Mutating a nanobody against an archaeal EAL domain-containing protein

The surface covered by this nanobody lay on an EAL domain-containing protein from a Candidatus Bathyarchaeota archaeon. On one side, helices presented a tyrosine and several small residues among long, charged side chains. On the other, strands offered a hydrophobic patch of valine, tyrosine and methionine, bordered by charges. A short loop bearing asparagine and proline completed the site.

Target sequence: MAIDLFVNGKRDSILILYDILKIASVNPVSITRVTYGANLNHSSARRYLTHLQTRGLIESVDRAEGRYYMITSKGAEAARELERILRNVGTEKAVNPFVVSKR

Starting nanobody: QVQLQESGGGLVQAGGSLRLSCAASGSVSSMNNMGWYRQAPGKQREFVAISASTGDFIAGSVKGRFTISRDNAKNTVYLQMNSLEPEDTAVYYCNVVYGYRAYWGQGTQVTVSA

Computed backbone of the complex, before any changes:
């Protein structure tokens, strides 16, 4: 079944959640990094991060310069399963530009 | 394929210190995020510390008592635990997230007696 993952020209929420999980899988990230990396405004990023945290897919830790969000093991598994699903339905391709490659 | 081996756990009196080690082997040449979680009996597994390229992150409950360090040449992360309290008693698990996969060691028991 082909799924249109854009509603009214916008990313579906599942794609946004996936993008955030991918960003957080590289390193712990601030909300500012999420807004920039996932192309979200601050209030939207806060809502998505809160949702992910409630589901146990990310967790927060505070530093002197502010709050950071880390992917959990459950979050990493969810990101992997989402990537597999998106690839199998033919809607998501290739490397996320915010994923840092290691040599 | 990543394999993690923890060591350094044991029995220690309150106020004492332990140093945990976690060596990673297999298909890893560098790891951005290696860290530690712990699980006490009857409780959920909780975050302790992580060494990432953006810096070290320590859970508030152990900040100032635990530090994390890393030897990239050995693919090994260390958790230095000072001023141990009975509430630190748990199985400590090494964890790495790499390529959207979470890898876990088998755990090492830390027991802090009053």

Nothing was measured in a laboratory: every structure and outcome here was computed. Each step added one or more mutations to the best design so far, called the template, and was compared with it. Residues are numbered sequentially along each chain, not by an antibody scheme, and CDR1, CDR2 and CDR3 are the nanobody's variable loops.

Step 1. G55N/I58T changed two CDR2 residues at the edge of the interface, where Gly55 grazed the target's Arg63 and Ile58 its Val61. The pair was predicted to be neutral, and the starting design remained the template. Asn55 packed against Arg63, while Thr58 made no lasting contact. The binder's Asp56 gained a backbone hydrogen bond to Arg63, but its Thr54 lost one, and packing against the target's Asn27 and Ile71 was also lost. These gains and losses may have cancelled.

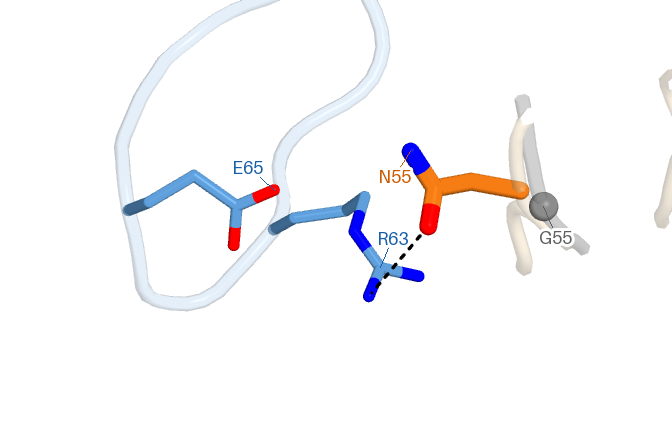
G55N, with the old side chain in gray, the new one in orange and the target's Arg63 and Glu65 in blue. The close-ups each come from a single predicted structure, whose polar contacts are dashed; the text counts only contacts that most of the models share.

Step 2. N33D/I58R introduced two charges. Asn33, in CDR1, had lightly touched the target from Ser25 to Pro28, and Ile58 had brushed its Val61. Predicted affinity fell sharply, so the template stayed. The variant could not be placed reliably on the target, leaving no new contacts to examine. Aspartate may be poorly suited to that uncharged stretch, although the arginine could also have been responsible.

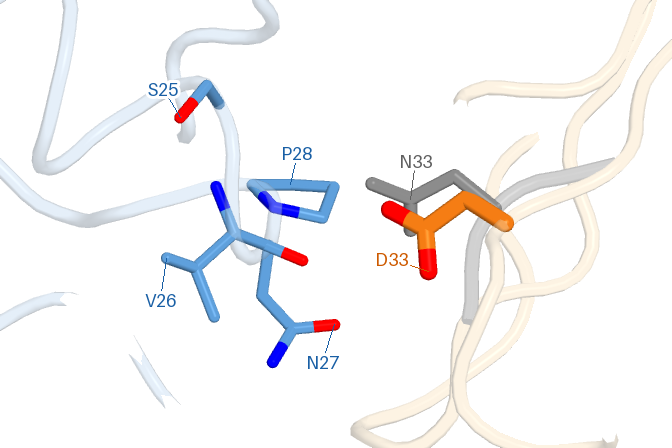
N33D, overlaid on the template's pose, beside the target's Ser25, Val26, Asn27 and Pro28.

Step 3. N33S/S53R/R101D altered all three loops. Besides the lightly engaged Asn33, it replaced Ser53, which hydrogen-bonded to the target's Asn27, and Arg101, which lay against the target's Arg80 despite their like charges. The variant was predicted to bind far worse and was dropped. Its position on the target was uncertain. An acid near Arg80 looks attractive on paper, but any benefit may have been outweighed by shortening residue 33 or crowding Asn27 with an arginine.

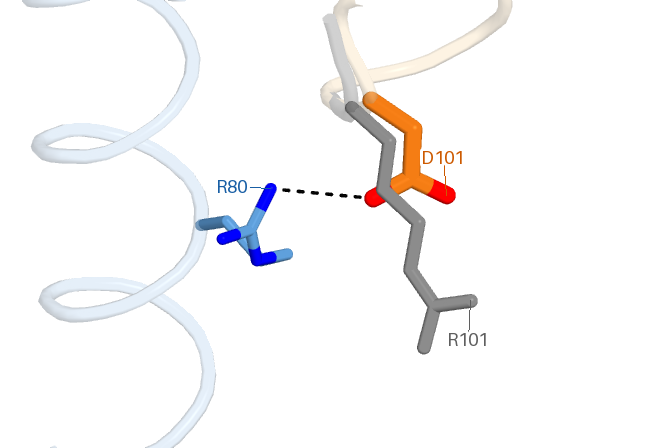
R101D and the target's Arg80.

Step 4. N33P alone changed the asparagine that skimmed the target from Ser25 to Pro28. Predicted affinity was lower, and the template was kept. No dependable binding geometry emerged. Proline restricts the backbone and cannot donate a hydrogen bond, so this position may matter for loop shape or polar contact more than its light touch suggested.

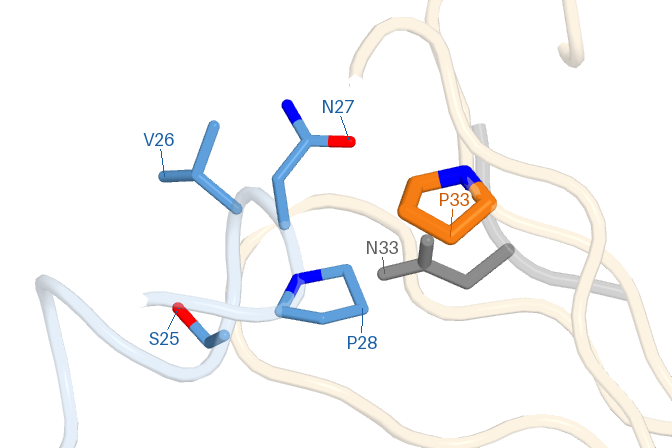
N33P next to the target's Ser25, Val26, Asn27 and Pro28.

Step 5. Y100F removed a hydroxyl group from CDR3. Tyr100 had rested against Lys22, Ser25, Arg80 and Glu83 on the target's helices and made a backbone hydrogen bond to Arg80. Predicted affinity rose, and the variant became the template. Phe100 kept those packing partners and added the target's Tyr18 and Ala79, though the backbone bond was not seen in this model. Charged side chains have hydrocarbon stems that can line a nonpolar pocket, and the ring probably settled among them more easily without a polar tip.

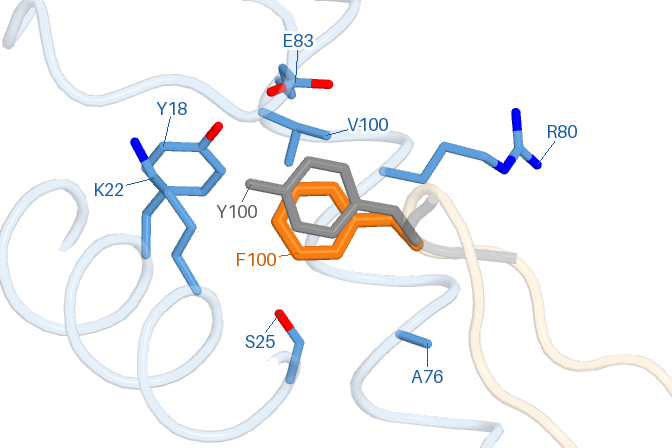
Y100F among the target's Tyr18, Lys22, Ser25, Ala76, Arg80 and Glu83.

Step 6. N95A trimmed a residue at the base of CDR3 that made only glancing contact with the target's Ser73. The mutation was predicted to be strongly deleterious and was discarded. The complex could not be modelled with confidence, and so faint a contact does not explain the loss. Asn95 may instead have supported the shape of CDR3 from within the nanobody.

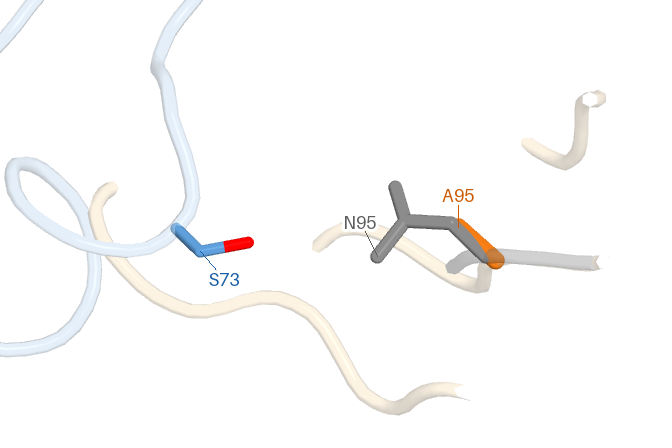
N95A, overlaid on the template's pose, near the target's Ser73.

Step 7. I50S/F57Y/A102D made three packing residues more polar. Ile50 had leaned on the target's Met70, Phe57 on its Pro28, Val61, Arg63 and Tyr68, and Ala102 on its Ser73. Predicted affinity was far lower, and the template stood. No trustworthy pose was found. Polar groups give up favorable contacts with water when buried, which may explain the result, but the cost could not be assigned to one mutation.

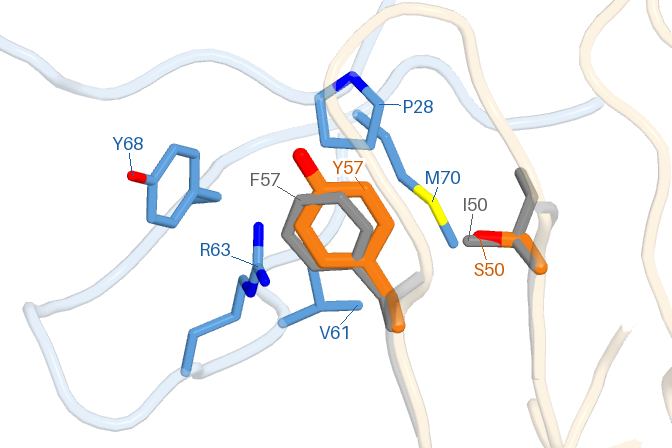
F57Y and I50S, overlaid on the template's pose, with the target's Pro28, Val61, Arg63, Tyr68 and Met70.

Step 8. N32L/F57V/F100W resized the binder's rings, shrinking Phe57 on the target's strands and enlarging Phe100 on its helices. It also replaced Asn32, which grazed the target's Val26 and Asn27. The set was predicted to diminish binding greatly and was not kept. With no reliable structure, one can only infer that valine covered too little of the strand patch or that tryptophan was too bulky for the helical pocket.

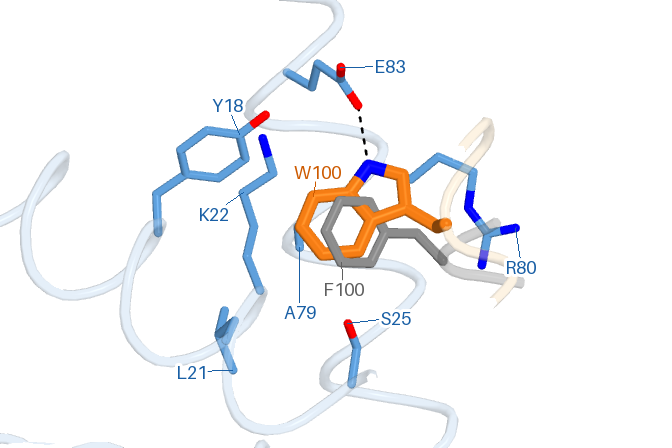
F100W amid the target's Tyr18, Leu21, Lys22, Ser25, Ala79, Arg80 and Glu83.

Step 9. F57Y/I58H/F100I added a hydroxyl to the ring on the strand patch, exchanged the ring in the helical pocket for a branched chain, and replaced Ile58, now just touching the target's Asp62. Predicted affinity fell steeply, leaving the template unchanged. The variant had no clear placement. Isoleucine is hydrophobic but lacks a broad, flat face, so shape may have mattered at position 100. F57Y, shared with step 7, was another suspect.

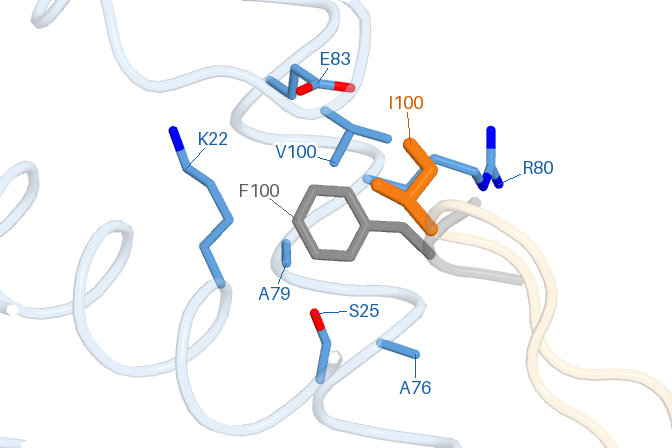
F100I, overlaid on the template's pose, with target residues including Lys22, Ser25, Ala79, Arg80 and Glu83.

Step 10. N32S/F57T/G99Y combined two peripheral positions with a central one. Asn32 had skimmed the target's Val26 and Asn27, and Gly99 its Arg80, while Phe57 covered its Pro28, Val61, Arg63 and Tyr68. This design was predicted to bind much worse and was set aside. Its contacts could not be established. Threonine probably could not replace the ring's packing, though a large side chain in place of glycine might also have distorted CDR3.

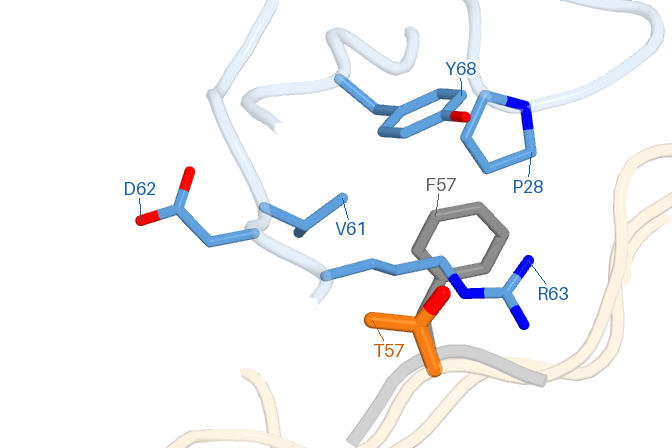
F57T, overlaid on the template's pose, facing the target's Pro28, Val61, Asp62, Arg63 and Tyr68.

Step 11. M31K/N32S/T54V fell near the target's short loop. Met31 had no persistent contact, Asn32 brushed the target's Val26 and Asn27, and Thr54 packed against its Asn27 and made a backbone hydrogen bond to its Arg63. Together the mutations were predicted to boost binding, and all three entered the template. Val54 still packed against Asn27 and now made its backbone bond there too. Lys31 lightly touched Val26, and Ser32 had no steady partner. The binder's Asn33 lost a hydrogen bond to the backbone of the target's Ser25, and its Val97 eased off the target's Ile71. A closer fit around Asn27 is a plausible reason, but no mutation was tested alone.

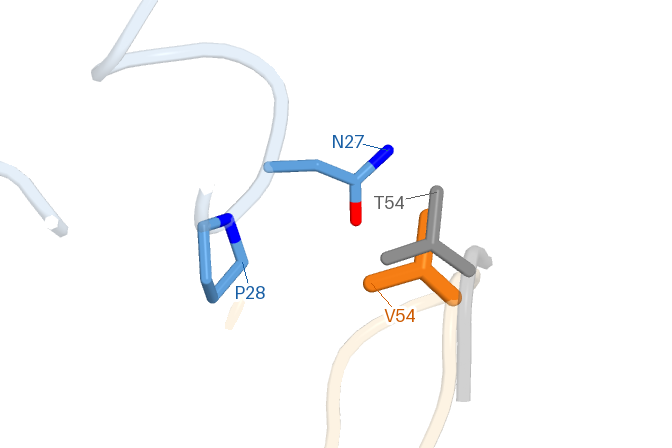
T54V beside the target's Asn27 and Pro28.

Step 12. G55Q/F57W/F100I replaced Gly55, at the fringe of the target's Arg63, along with Phe57 on the strand patch and Phe100 in the helical pocket. In this template Phe100 also made a backbone hydrogen bond to the target's Arg80. Predicted affinity was much lower, and the mutations were rejected. No convincing complex formed in the model. As in steps 8 and 9, both rings had changed, suggesting that hydrophobicity alone was not enough at one or both sites.

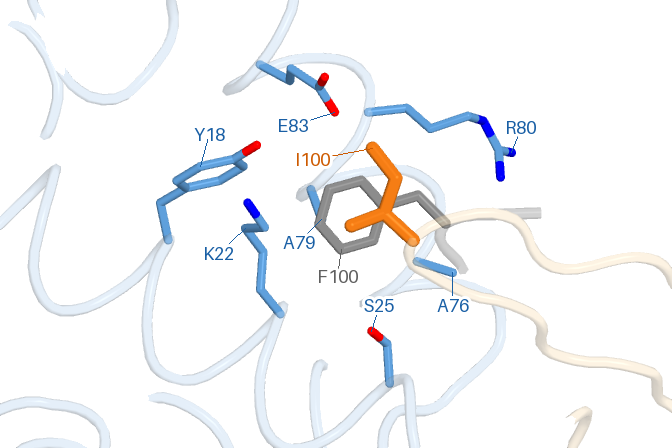
F100I surrounded by the target's Tyr18, Lys22, Ser25, Ala76, Ala79, Arg80 and Glu83.

Step 13. G55R/V97F/F100Y returned tyrosine to the helical pocket and enlarged Gly55 and Val97, which lightly touched the target's Arg63 and Ile71, respectively. The combination was predicted to be highly deleterious, so the template held. The pose was unresolved. Tyrosine had been accommodated in the starting design, so it probably explained only part of the loss. Arg55 may have repelled Arg63, or Phe97 may have been too large for its space.

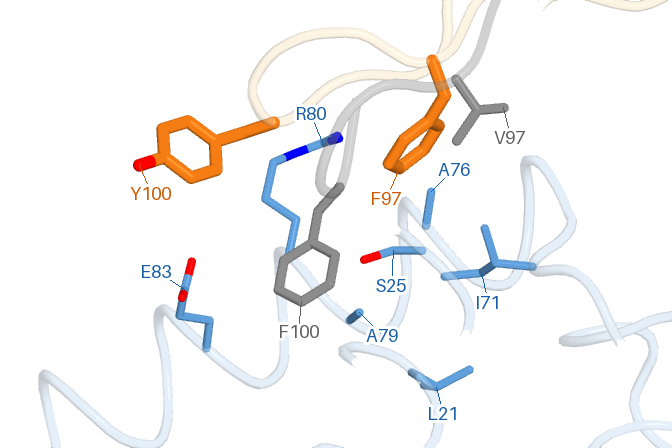
F100Y and V97F, overlaid on the template's pose, with target residues including Leu21, Ser25, Ile71 and Arg80.

Step 14. I58Y/A102S changed Ile58, by now without a stable target contact, and Ala102, which sat against the target's Ser73. The pair was predicted to be beneficial and was carried forward. Ser102 kept the packing and added a hydrogen bond to Ser73, while Tyr58 only grazed the target's Asp62. Serine supplies a hydroxyl with little extra bulk, making the new bond an appealing explanation, although the tyrosine's share could not be separated.

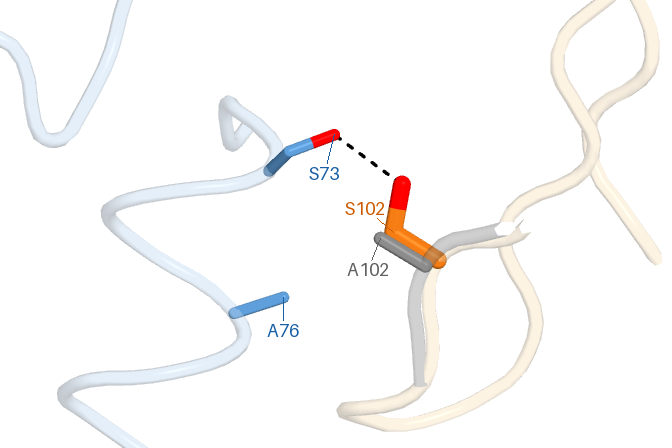
A102S with the target's Ser73 and Ala76.

Step 15. F100S removed the ring that lay against the target's Tyr18, Lys22, Ser25, Ala79, Arg80 and Glu83. Predicted affinity fell a long way, and phenylalanine was retained. The nanobody no longer had a well-defined place on the target. This single mutation isolated the importance of position 100, where a small polar side chain presumably left the pocket unfilled.

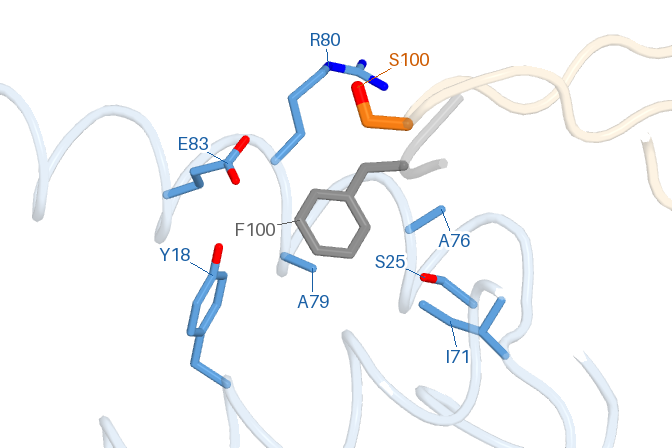
F100S, overlaid on the template's pose, with target residues including Tyr18, Ser25, Ala79, Arg80 and Glu83.

Step 16. S29T/V97L made two conservative changes. Ser29 had no regular contact, and Val97 just reached the target's Ser25 and Ile71. Predicted affinity was about the same, so neither mutation was adopted. Thr29 stayed out of the interface and Leu97 packed against Ile71, but the binder's Tyr37 stopped packing against the target's Glu59. One contact may simply have been traded for another.

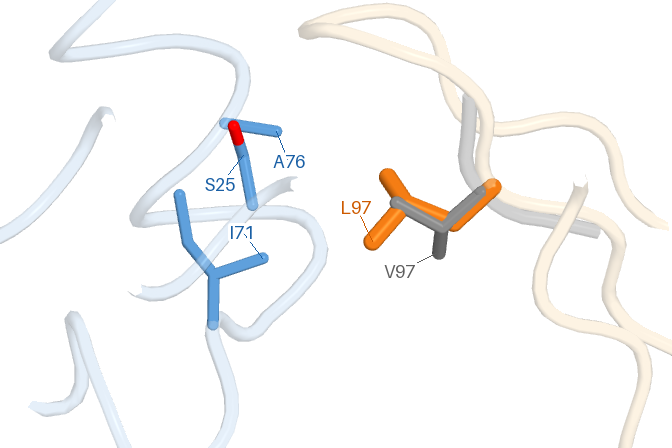
V97L near the target's Ser25, Ile71 and Ala76.

Step 17. F100N/R101L put an amide in place of the ring in the helical pocket and removed the charge of Arg101, which now only skimmed the target's Ala76 and Arg80. The variant was predicted to bind far worse and was left behind. Its binding geometry was uncertain. In line with step 15, losing the ring probably outweighed any relief of repulsion between the arginines.

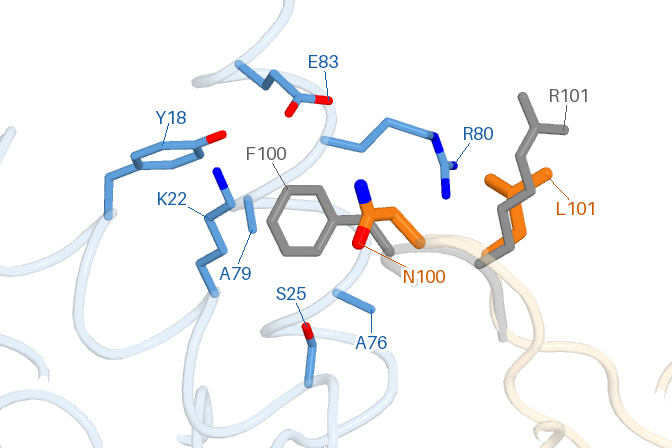
F100N and R101L, overlaid on the template's pose, with target residues including Tyr18, Lys22, Ala76 and Arg80.

Step 18. D56S took a negative charge from CDR2, where Asp56 had made slight contact with the target's Arg63. The mutation was predicted to be neutral, and the template was unchanged. Ser56 touched Arg63 just as lightly, and the binder's own Lys63 gained a hydrogen bond to the backbone of the target's Asp62. Either the aspartate had contributed little, or the new bond made up for it.

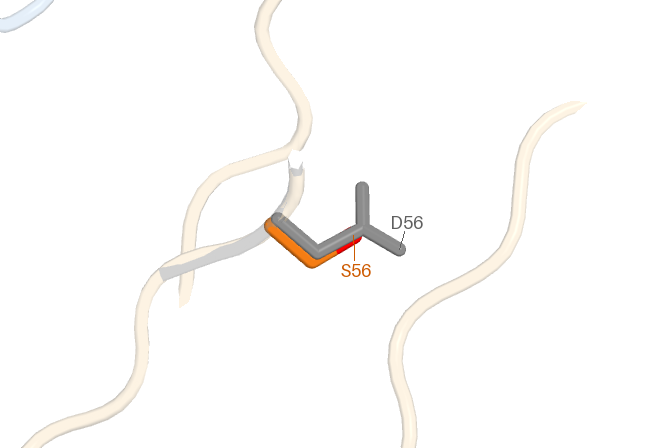
D56S, with no target residue near enough to be drawn.

The best design was the one from step 14, carrying M31K/N32S/T54V/I58Y/Y100F/A102S. Its predicted affinity was far higher than that of the starting nanobody, and its interface was modelled with moderate confidence.

Final nanobody: QVQLQESGGGLVQAGGSLRLSCAASGSVSSKSNMGWYRQAPGKQREFVAISASVGDFYAGSVKGRFTISRDNAKNTVYLQMNSLEPEDTAVYYCNVVYGFRSYWGQGTQVTVSA

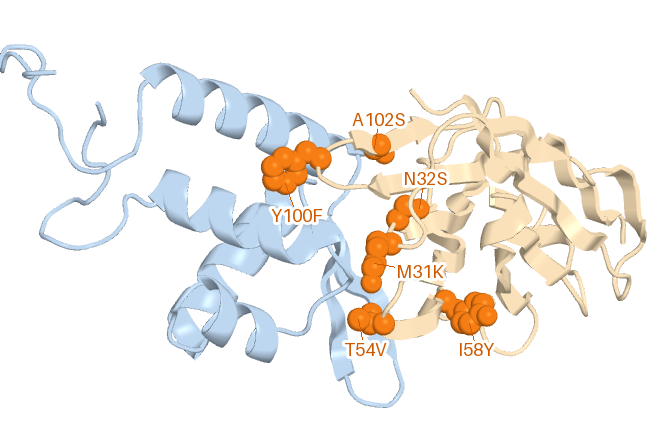
The whole final complex, with the target in pale blue, the binder in pale orange and the side chains that differ from the start as orange spheres.

Against this target, the predictions favor a binder anchored by two phenylalanines. The evidence is clearest at position 100, in the pocket formed by the target's Tyr18, Lys22, Ser25, Ala79, Arg80 and Glu83, where phenylalanine was preferred to tyrosine and strongly preferred to serine. Phe57 covered the target's Pro28, Val61, Arg63 and Tyr68. Every variant that replaced it had much lower predicted affinity, although each carried other mutations. Nearby, the binder's hydrophobic Phe47 and Ile50 both lay against the target's Met70.

Around these anchors, the predictions favor uncharged hydrogen-bonding partners. In the final model, the binder's Asn33 bonded to the backbone of the target's Val26, Ser53 and the backbone of Val54 to the target's Asn27, Tyr37 to its Glu59, and Ser102 and Trp104 to its Ser73. M31K/N32S/T54V and I58Y/A102S are supported as sets, rather than mutation by mutation.

The predictions argue against small polar residues at binder position 100, proline at 33 and alanine at 95, the last two showing that a lightly touching residue can still matter. Less certainly, they disfavor new charges at 33, 53 or 102 and a bulky ring at 97. Extra contacts at the rim brought no predicted gain when others were lost in exchange.